The starting design is a 63-residue, three-helix minibinder against nuclear transport factor 2 from a gastropod.

Target sequence: MNPNFDTIGKQFVEQYYSVFDQKEIRGQVAIMYHPTDALLTFEGQQFQGVDAIAEKMKTIPLDNMMRQITTIDCQPTMDGGVLVNVIGQLKNSAENDKPLGFSQTFVLKPANNSFFIFHDIFRLVIHNM

Starting binder: DKRARLTLPILDIGLANLAAFIEELGGKSKRFIRMYALIAELRAKIEREGTFDPKDFDPVLKA

This is the structural model for those sequences.
Amino acid sequence: MNPNFDTIGKQFVEQYYSVFDQKEIRGQVAIMYHPTDALLTFEGQQFQGVDAIAEKMKTIPLDNMMRQITTIDCQPTMDGGVLVNVIGQLKNSAENDKPLGFSQTFVLKPANNSFFIFHDIFRLVIHNM
Amino acid sequence: DKRARLTLPILDIGLANLAAFIEELGGKSKRFIRMYALIAELRAKIEREGTFDPKDFDPVLKA
């Protein structure tokens, strides 16, 4: 198991959201995924591989959304990867609406001296749905 | 350029990952090889020019 799992997972989250949260460059995070095999589950819908994931990202209605991370939890996996769980809130910068809780889970797998996303699960956390 | 600063680390991750995937497949994935080449070219352009146009990334995803 990788002894640096906490640093790797937290640096990954910072890099991922710093790009994802800027609409103009958001699509670039797609190359962090395995091009054919990575799976994104977004609000219960599944998208496999860079093509489907990149297309989904163009349609996510998070323009002008502000992210606040509450916690990042990381665990090492048996294959030298990192399980990353993110809890936080999203709010529209131009809104009167209350912030929405979110959860996002990544599993990163090692590739040489780098890591790629193999699993990604995103959920808005809404109690009154 | 702030976008160039954010983009370069992502391109480096892509290059490292694609190099590993190409090696695992014995150099037989034409798409991974093309993606690698396009990312490398884009990275060199950003280093040379100091700026990044987001549309320059589109060919990578269409490889």
């Amino acid at each position: 198991m990788n002894p640096n799992f906490d640093t790797i997972g937290k640096q990954f989250v910072e890099q991922y959201y710093s790009v994802f949260d800027q609409k103009e460059i958001r699509g670039q995070v797609a190359i962090m995924y395995h091009p054919t095999d990575a799976l994104l589950t977004f609000e219960g819908q599944q998208f496999q591989g860079v093509d489907a994931i990149a297309e989904k990202m163009k349609t996510i209605p998070l323009d002008n959304m502000m992210r606040q991370i509450t916690t990042i939890d990381c665990q090492p996996t048996m294959d030298g990867g990192v399980l990353v769980n993110v809890i936080g809130q999203l709010k529209n910068s131009a809104e009167n609406d209350k912030p929405l809780g979110f959860s996002q889970t990544f599993v990163l797998k090692p590739a040489n001296n780098s890591f790629f996303i193999f699993h990604d699960i995103f959920r808005l956390v809404i109690h009154n749905m | 350029d702030k976008r160039a600063r954010l983009t370069l680390p992502i391109l480096d991750i892509g290059l490292a990952n694609l190099a590993a995937f190409i090696e695992e497949l014995g150099g037989k994935s034409k798409r991974f090889i093309r993606m690698y080449a396009l990312i490398a070219e884009l990275r060199a352009k950003i280093e040379r020019e100091g700026t990044f146009d987001p549309k320059d990334f589109d060919p990578v995803l269409k490889a």

All structures here, and all judgments of whether binding rises, falls or holds steady, are computed rather than measured.

Binder helix 1 supplies most of the interface. At one end, its Arg3 forms a salt bridge with target Glu24. In the middle, its Ile10 lies against target Val19, Gln28, Ile31 and Met32, and farther along its Phe21 meets target His34, Pro35 and Phe116. Helix 2 reaches target Pro35, Thr36 and Asp51, while the following loop and helix 3 cover target Glu24, Ile25, Gln28 and Ile31.

Each variant is made from the current lead, initially this design, and compared with it. Residues belong to the binder unless assigned to the target.

## A16G and F32R

Problem: If we swap in A16G and F32R, does the binder hold onto the target any differently?

Solution: Yes, it is predicted to lose much of its hold. In the current lead, Ala16 grazes target Asn112 and Ser114, and Phe32 rests on target Pro35 and Thr36. The variant cannot be placed reliably. Glycine may destabilize helix 1, or arginine may replace the ring poorly, but we cannot separate the two effects.

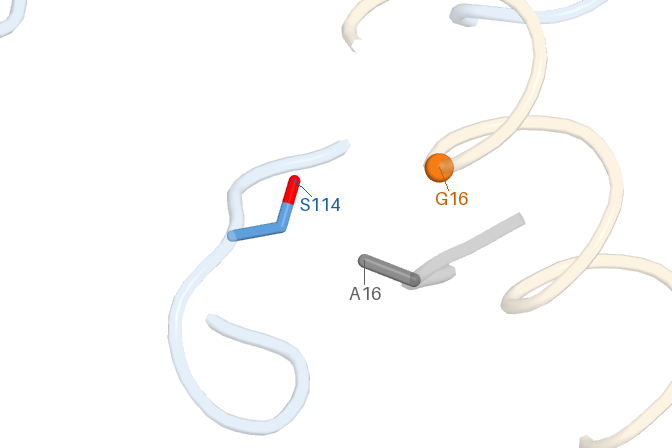
A16G overlaid on the earlier pose near target Ser114, with the old residue gray, the new one orange and the target blue. Only one of the repeated predictions is pictured each time, with dashes for its possible hydrogen bonds; a bond that most other predictions lack is treated as absent in the text.

## L6K and F52Y

Problem: For L6K with F52Y, in which direction does binding move, if any?

Solution: Downward: predicted binding deteriorates. Leu6 touches the nonpolar target Ile25, whereas Lys6 lies against target Gln22. In the loop, Tyr52 keeps the contacts of Phe52 with target Ile25 and Gln28 and adds a hydrogen bond to the latter. An extra hydrogen bond thus guarantees nothing, although either substitution could be responsible.

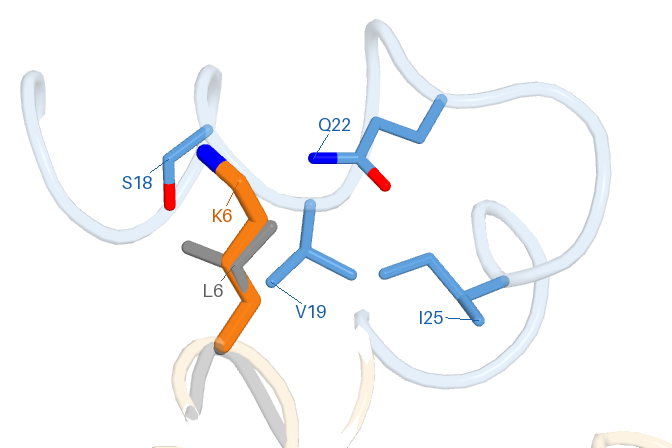
L6K beside target Ser18, Val19, Gln22 and Ile25.

## I10N and L61T

Problem: Would you expect I10N with L61T to loosen the binder's hold?

Solution: Yes, the modelled hold loosens sharply. Asn10 hydrogen-bonds to the backbone of target Gln15 but gives up isoleucine's contacts with target Gln28, Ile31 and Met32. On helix 3, Thr61 loses leucine's glancing contacts around target Ala54. A polar amide may be costly to bury in a largely nonpolar patch, though its effect is not isolated.

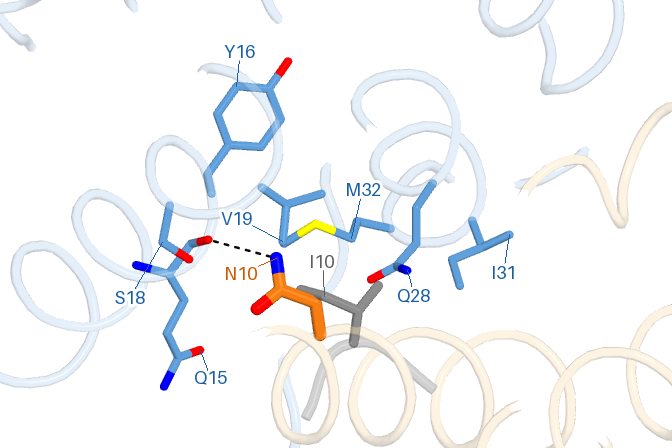
I10N among target Gln15, Val19, Gln28, Ile31 and Met32.

## F21W

Problem: With F21W swapped in, does the binder hold on any differently?

Solution: Not really; the predicted hold is much as before. Trp21 meets target His34, Pro35 and Phe116 just as Phe21 does, so the larger ring appears to add nothing useful. We keep phenylalanine.

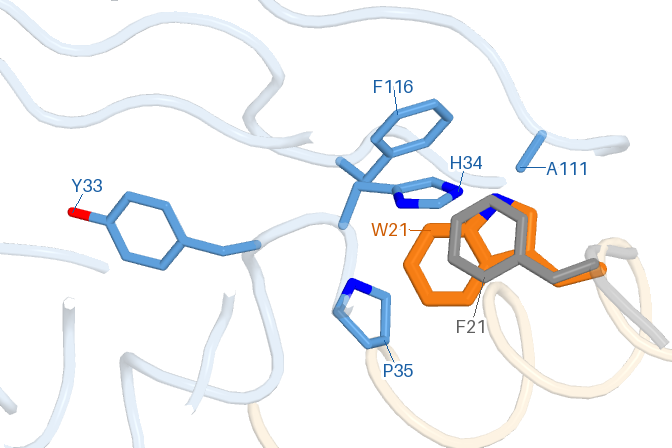
F21W beside target His34, Pro35 and Phe116.

## A20Q

Problem: For A20Q, what is the direction of any change in binding?

Solution: There is no clear shift in computed binding. Gln20 preserves alanine's contact with target Ala111 and adds a hydrogen bond to the backbone of target Asn112. That bond may merely replace bonds to water. The substitution is not retained.

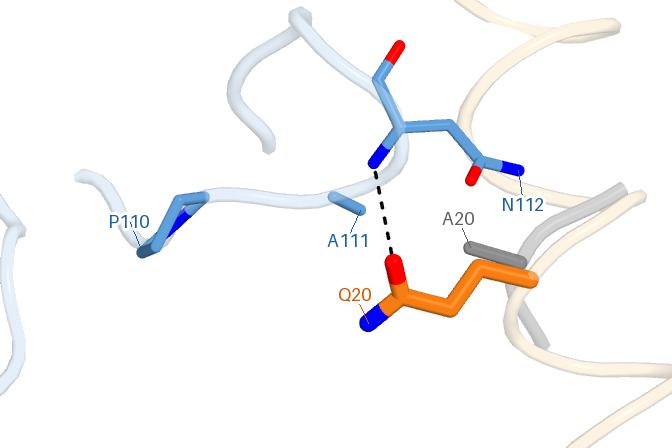
A20Q near target Pro110, Ala111 and Asn112.

## L18S

Problem: Would you expect L18S to loosen the hold?

Solution: Yes, the predicted loss is large. Leu18 only brushes target Pro35, and Ser18 has no consistent partner on the target. Yet neighboring Asn17 loses its contacts with target Phe115 and Phe116, and Phe32 leaves target Thr36. Leucine probably supports the binder's own packing, positioning other side chains.

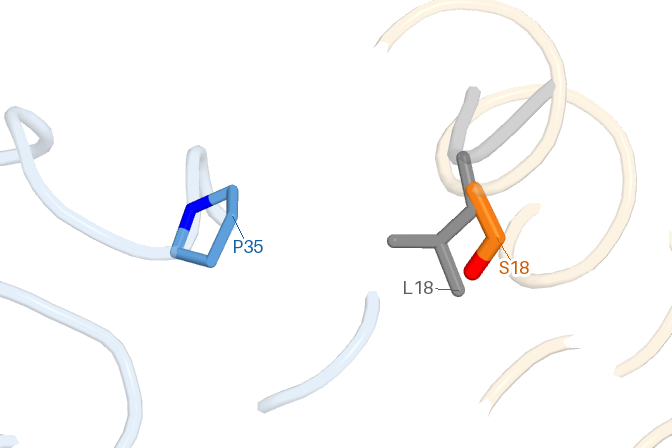
L18S near target Pro35.

## A16E

Problem: If we swap in A16E, does the hold change?

Solution: Not really; it is computed to be about the same. Where alanine hardly reaches the target, Glu16 lies along target Asn112, Asn113 and Ser114, hydrogen-bonding with the first two. The cost of stripping water from a charge may cancel the gain. Ala16 stays.

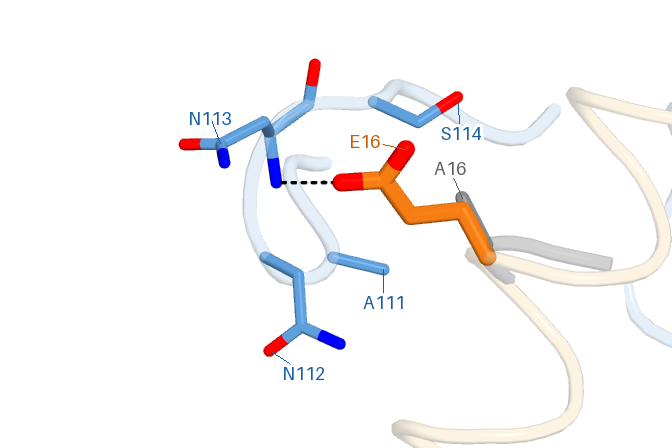
A16E alongside target Ala111, Asn112, Asn113 and Ser114.

## L11K

Problem: Which way, if at all, does L11K move binding?

Solution: Steeply downward, by prediction. Leu11 makes only marginal contact with target Ile31, but the lysine variant has no dependable bound arrangement. A plausible reading is that this leucine packs between the binder's helices, where a charge would be disruptive.

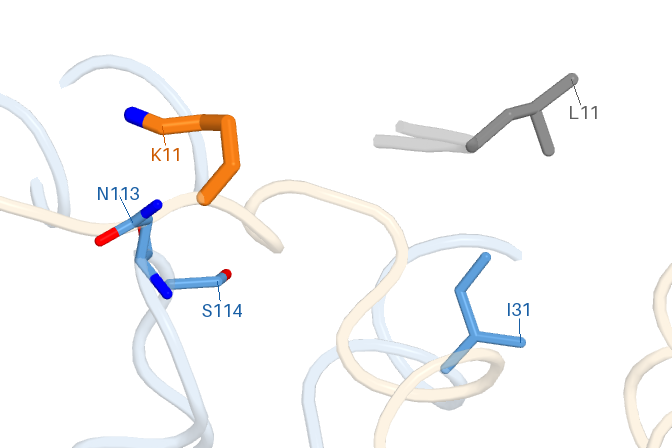
L11K overlaid on the earlier pose, with target Ile31, Asn113 and Ser114.

## F21D and F52R

Problem: Would you expect F21D with F52R to loosen the hold?

Solution: Yes, it is predicted to loosen greatly. Charged groups replace two rings, one against target His34, Pro35 and Phe116, the other against target Ile25 and Gln28. Lost nonpolar packing is a likely cause, but the variant's placement is too uncertain to describe, and neither substitution can be blamed alone.

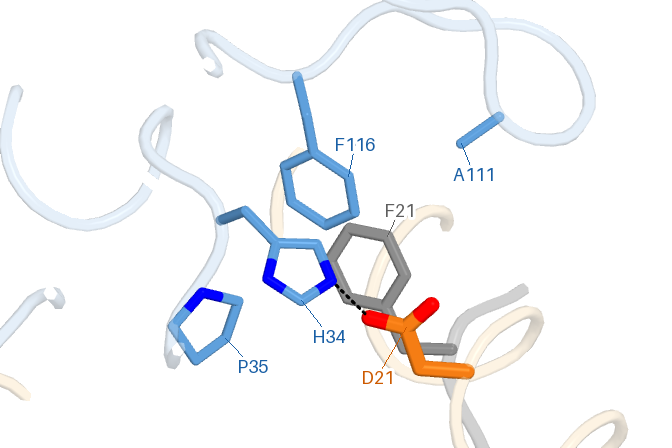
F21D with target His34, Pro35, Ala111 and Phe116.

## R3F and L6S

Problem: If we swap in R3F and L6S, does the binder hold on any differently?

Solution: Yes, it is predicted to hold on better, and this variant becomes the current lead. Phe3 gives up arginine's salt bridge and spreads across target Gln22, Glu24 and Ile25. Ser6 trades leucine's contact with target Ile25 for a hydrogen bond to target Gln22. The two may be complementary, the ring covering nonpolar surface while the hydroxyl satisfies a polar neighbor.

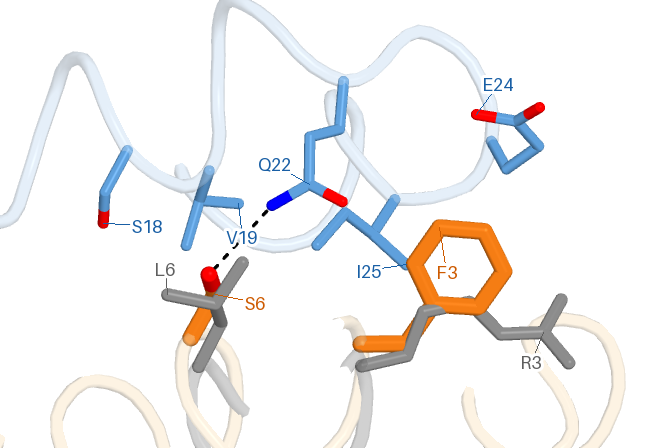
R3F and L6S beside target Ser18, Val19, Gln22, Glu24 and Ile25.

## G14I and F32L

Problem: For G14I with F32L, what is the direction of any change?

Solution: Downward: modelled binding deteriorates severely, leaving no trustworthy placement. Gly14 sits just within reach of target Ile31, and a branched side chain may not fit there. Leucine may also cover target Pro35 less well than Phe32 does. Both variants that replace Phe32 fare badly, but each carries a second substitution.

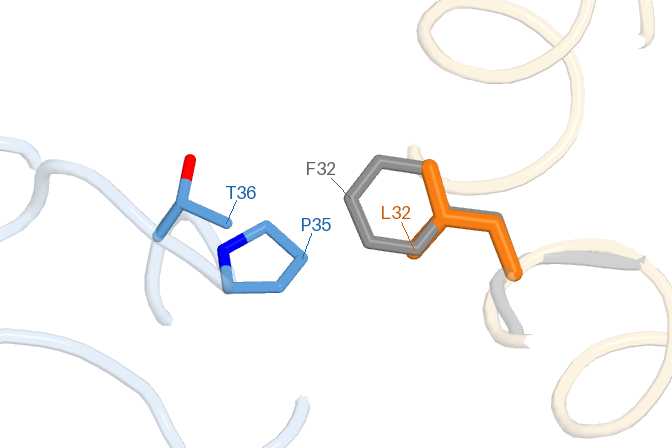
F32L overlaid on the earlier pose near target Pro35 and Thr36.

## I10A

Problem: Would you expect I10A to loosen the hold?

Solution: No, the predicted hold tightens, and I10A joins the current lead. Ile10 presses against target Gln15, Val19, Gln28, Ile31 and Met32, which Ala10 merely skims. Meanwhile, Ser6 gains hydrogen bonds to target Gln15 and Ser18, and Asn17 loses those to target Ser114 and Phe115. The smaller side chain may let helix 1 settle differently.

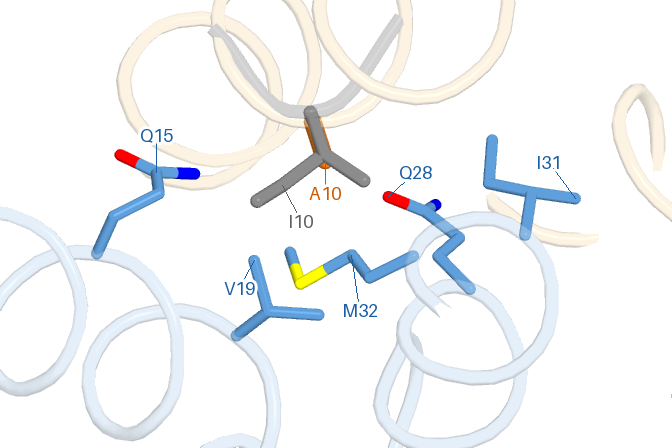
I10A facing target Gln15, Val19, Gln28, Ile31 and Met32.

## I39W

Problem: With I39W swapped in, is the hold any different?

Solution: Yes, it is computed to be far weaker. On helix 2, both the old and new side chains touch target Ile31. Contacts shift along helix 1, however, and Phe3 loses target Glu24 and Ile25. The bulky indole may wedge the binder out of its earlier seat.

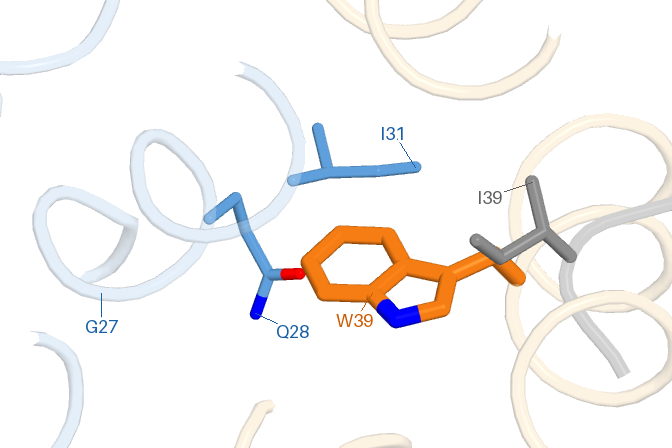
I39W near target Gly27, Gln28 and Ile31.

## A10L

Problem: For A10L, in which direction does binding move, if any?

Solution: Downward: predicted binding weakens. Leu10 restores packing against target Val19, Gln28, Ile31 and Met32, but Ile13 loses target Met32 and Asn17 loses its hydrogen bond to the backbone of target Ile31. Filling this space with leucine seems to cost its neighbors their fit.

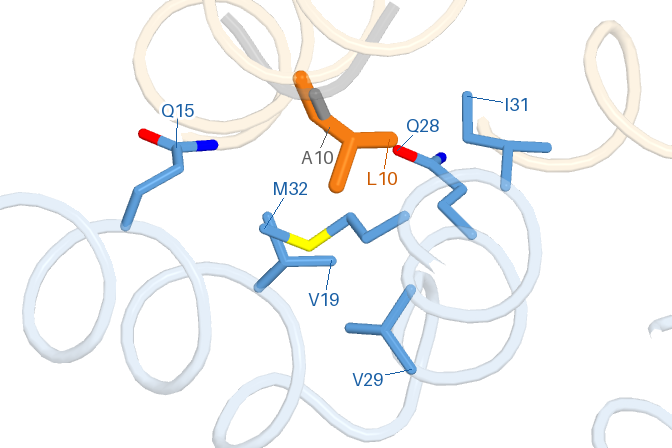
A10L among target Val19, Gln28, Ile31 and Met32.

## F3Q

Problem: Would you expect F3Q to loosen the hold?

Solution: Yes, the modelled hold loosens. Gln3 keeps contact with target Ile25 but not with target Gln22 or Glu24. Because this substitution comes alone, it supports the idea that the broad aromatic face contributes in its own right.

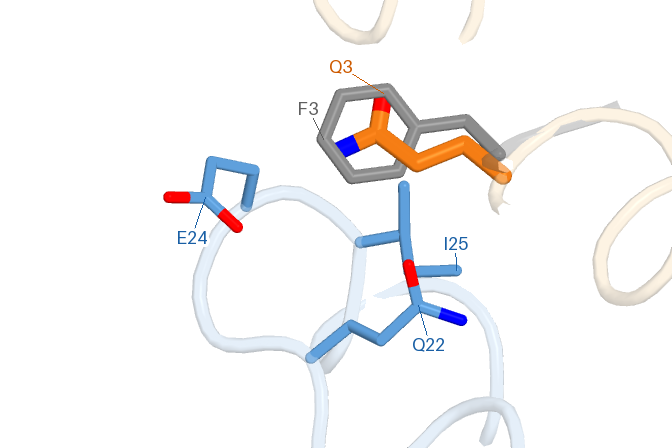
F3Q beside target Gln22, Glu24 and Ile25.

## N17V

Problem: If we swap in N17V, does the binder hold on any differently?

Solution: Not really; predicted binding stays level. In the current lead, Asn17 hydrogen-bonds to the backbone of target Ile31 and Tyr33 and touches target Phe116. Val17 keeps only the last contact, while Ile13 also reaches that ring. Nonpolar packing may compensate for the missing bonds. We keep asparagine.

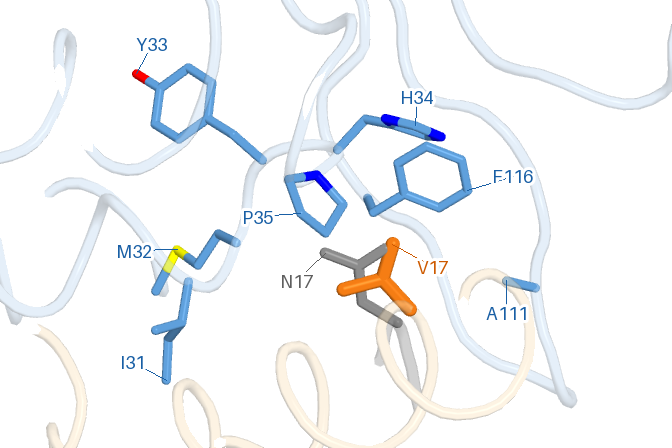
N17V near target Ile31, Tyr33 and Phe116.

## F21T

Problem: Which way, if at all, does F21T move binding?

Solution: Upward: computed binding improves, and F21T enters the current lead. Phe21 here touches target His34, Pro35 and Thr36, while Thr21 retains only the proline. The binder's own Glu24 gains a hydrogen bond to target His34, suggesting that removing the ring makes room for this polar pairing.

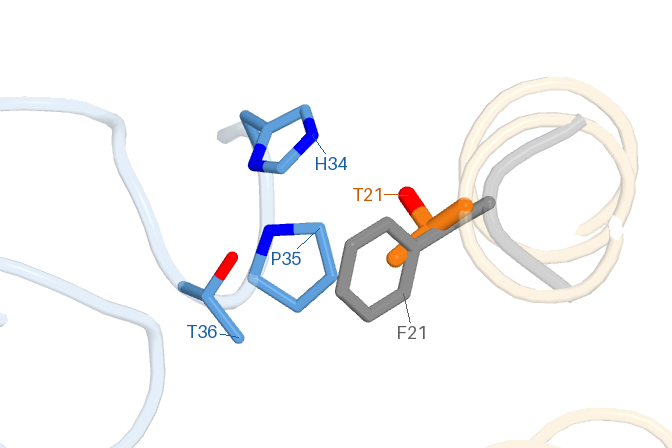
F21T beside target His34, Pro35 and Thr36.

## A10I

Problem: Would you expect A10I, which restores the starting residue, to loosen the hold?

Solution: No, the predicted hold is essentially unchanged, and Ala10 stays. Ile10 again fills the space against target Gln15, Val19, Gln28, Ile31 and Met32, while Ser6 loses its bond to the backbone of target Ser18. Alanine's earlier advantage may depend on the residue at position 21, though the contacts do not explain how.

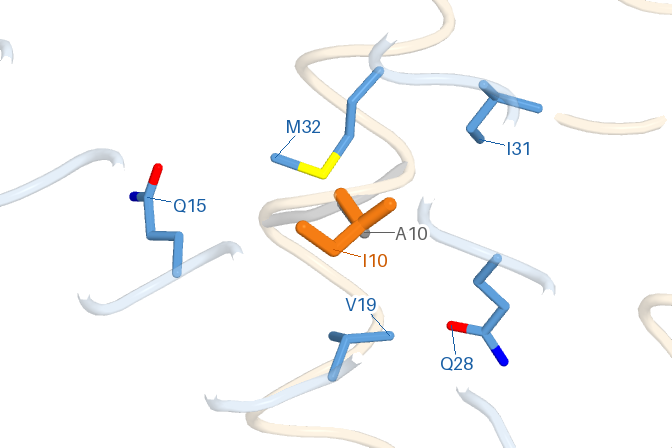
A10I facing target Gln15, Val19, Gln28, Ile31 and Met32.

## What the target wants

The best design overall carries R3F, L6S, I10A and F21T. It is predicted to bind far better than the start, with a confidently modelled interface.

Final binder: DKFARSTLPALDIGLANLAATIEELGGKSKRFIRMYALIAELRAKIEREGTFDPKDFDPVLKA

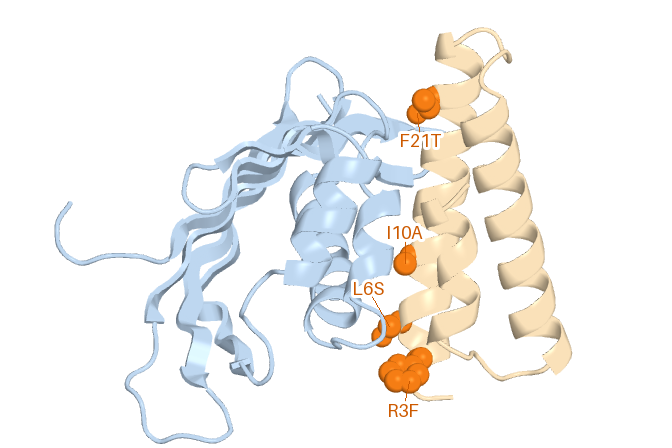
The final complex, with the target pale blue, the binder pale orange and side chains that differ from the start as orange spheres.

The predictions favor an aromatic ring at binder position 3, across target Gln22, Glu24 and Ile25, paired with serine at 6 to hydrogen-bond with target Ser18 and Gln22. At 10, alanine does better than leucine, and isoleucine matches it once Thr21 is present. At 21, compact threonine beside target Pro35 is preferred to phenylalanine. Position 17 accepts asparagine or valine against target Phe116, while extra hydrogen bonds from 16 or 20 bring no clear benefit.

The rest of the modelled interface includes Thr7, Phe52 and Phe57 around target Gln28, Ile13 on target Met32, Ile39 on target Ile31, Phe32 on target Pro35 and Thr36, and Arg31 paired with target Asp51.

The predictions favor keeping Leu11 and Leu18, however little they touch the target, and avoiding tryptophan at 39. More tentatively, since the evidence comes from paired substitutions, they discourage asparagine at 10, bulk at 14 and charges at 21, 32 or 52. Overall, they favor side chains that let the whole of helix 1 fit, even when a larger residue would make more contacts of its own.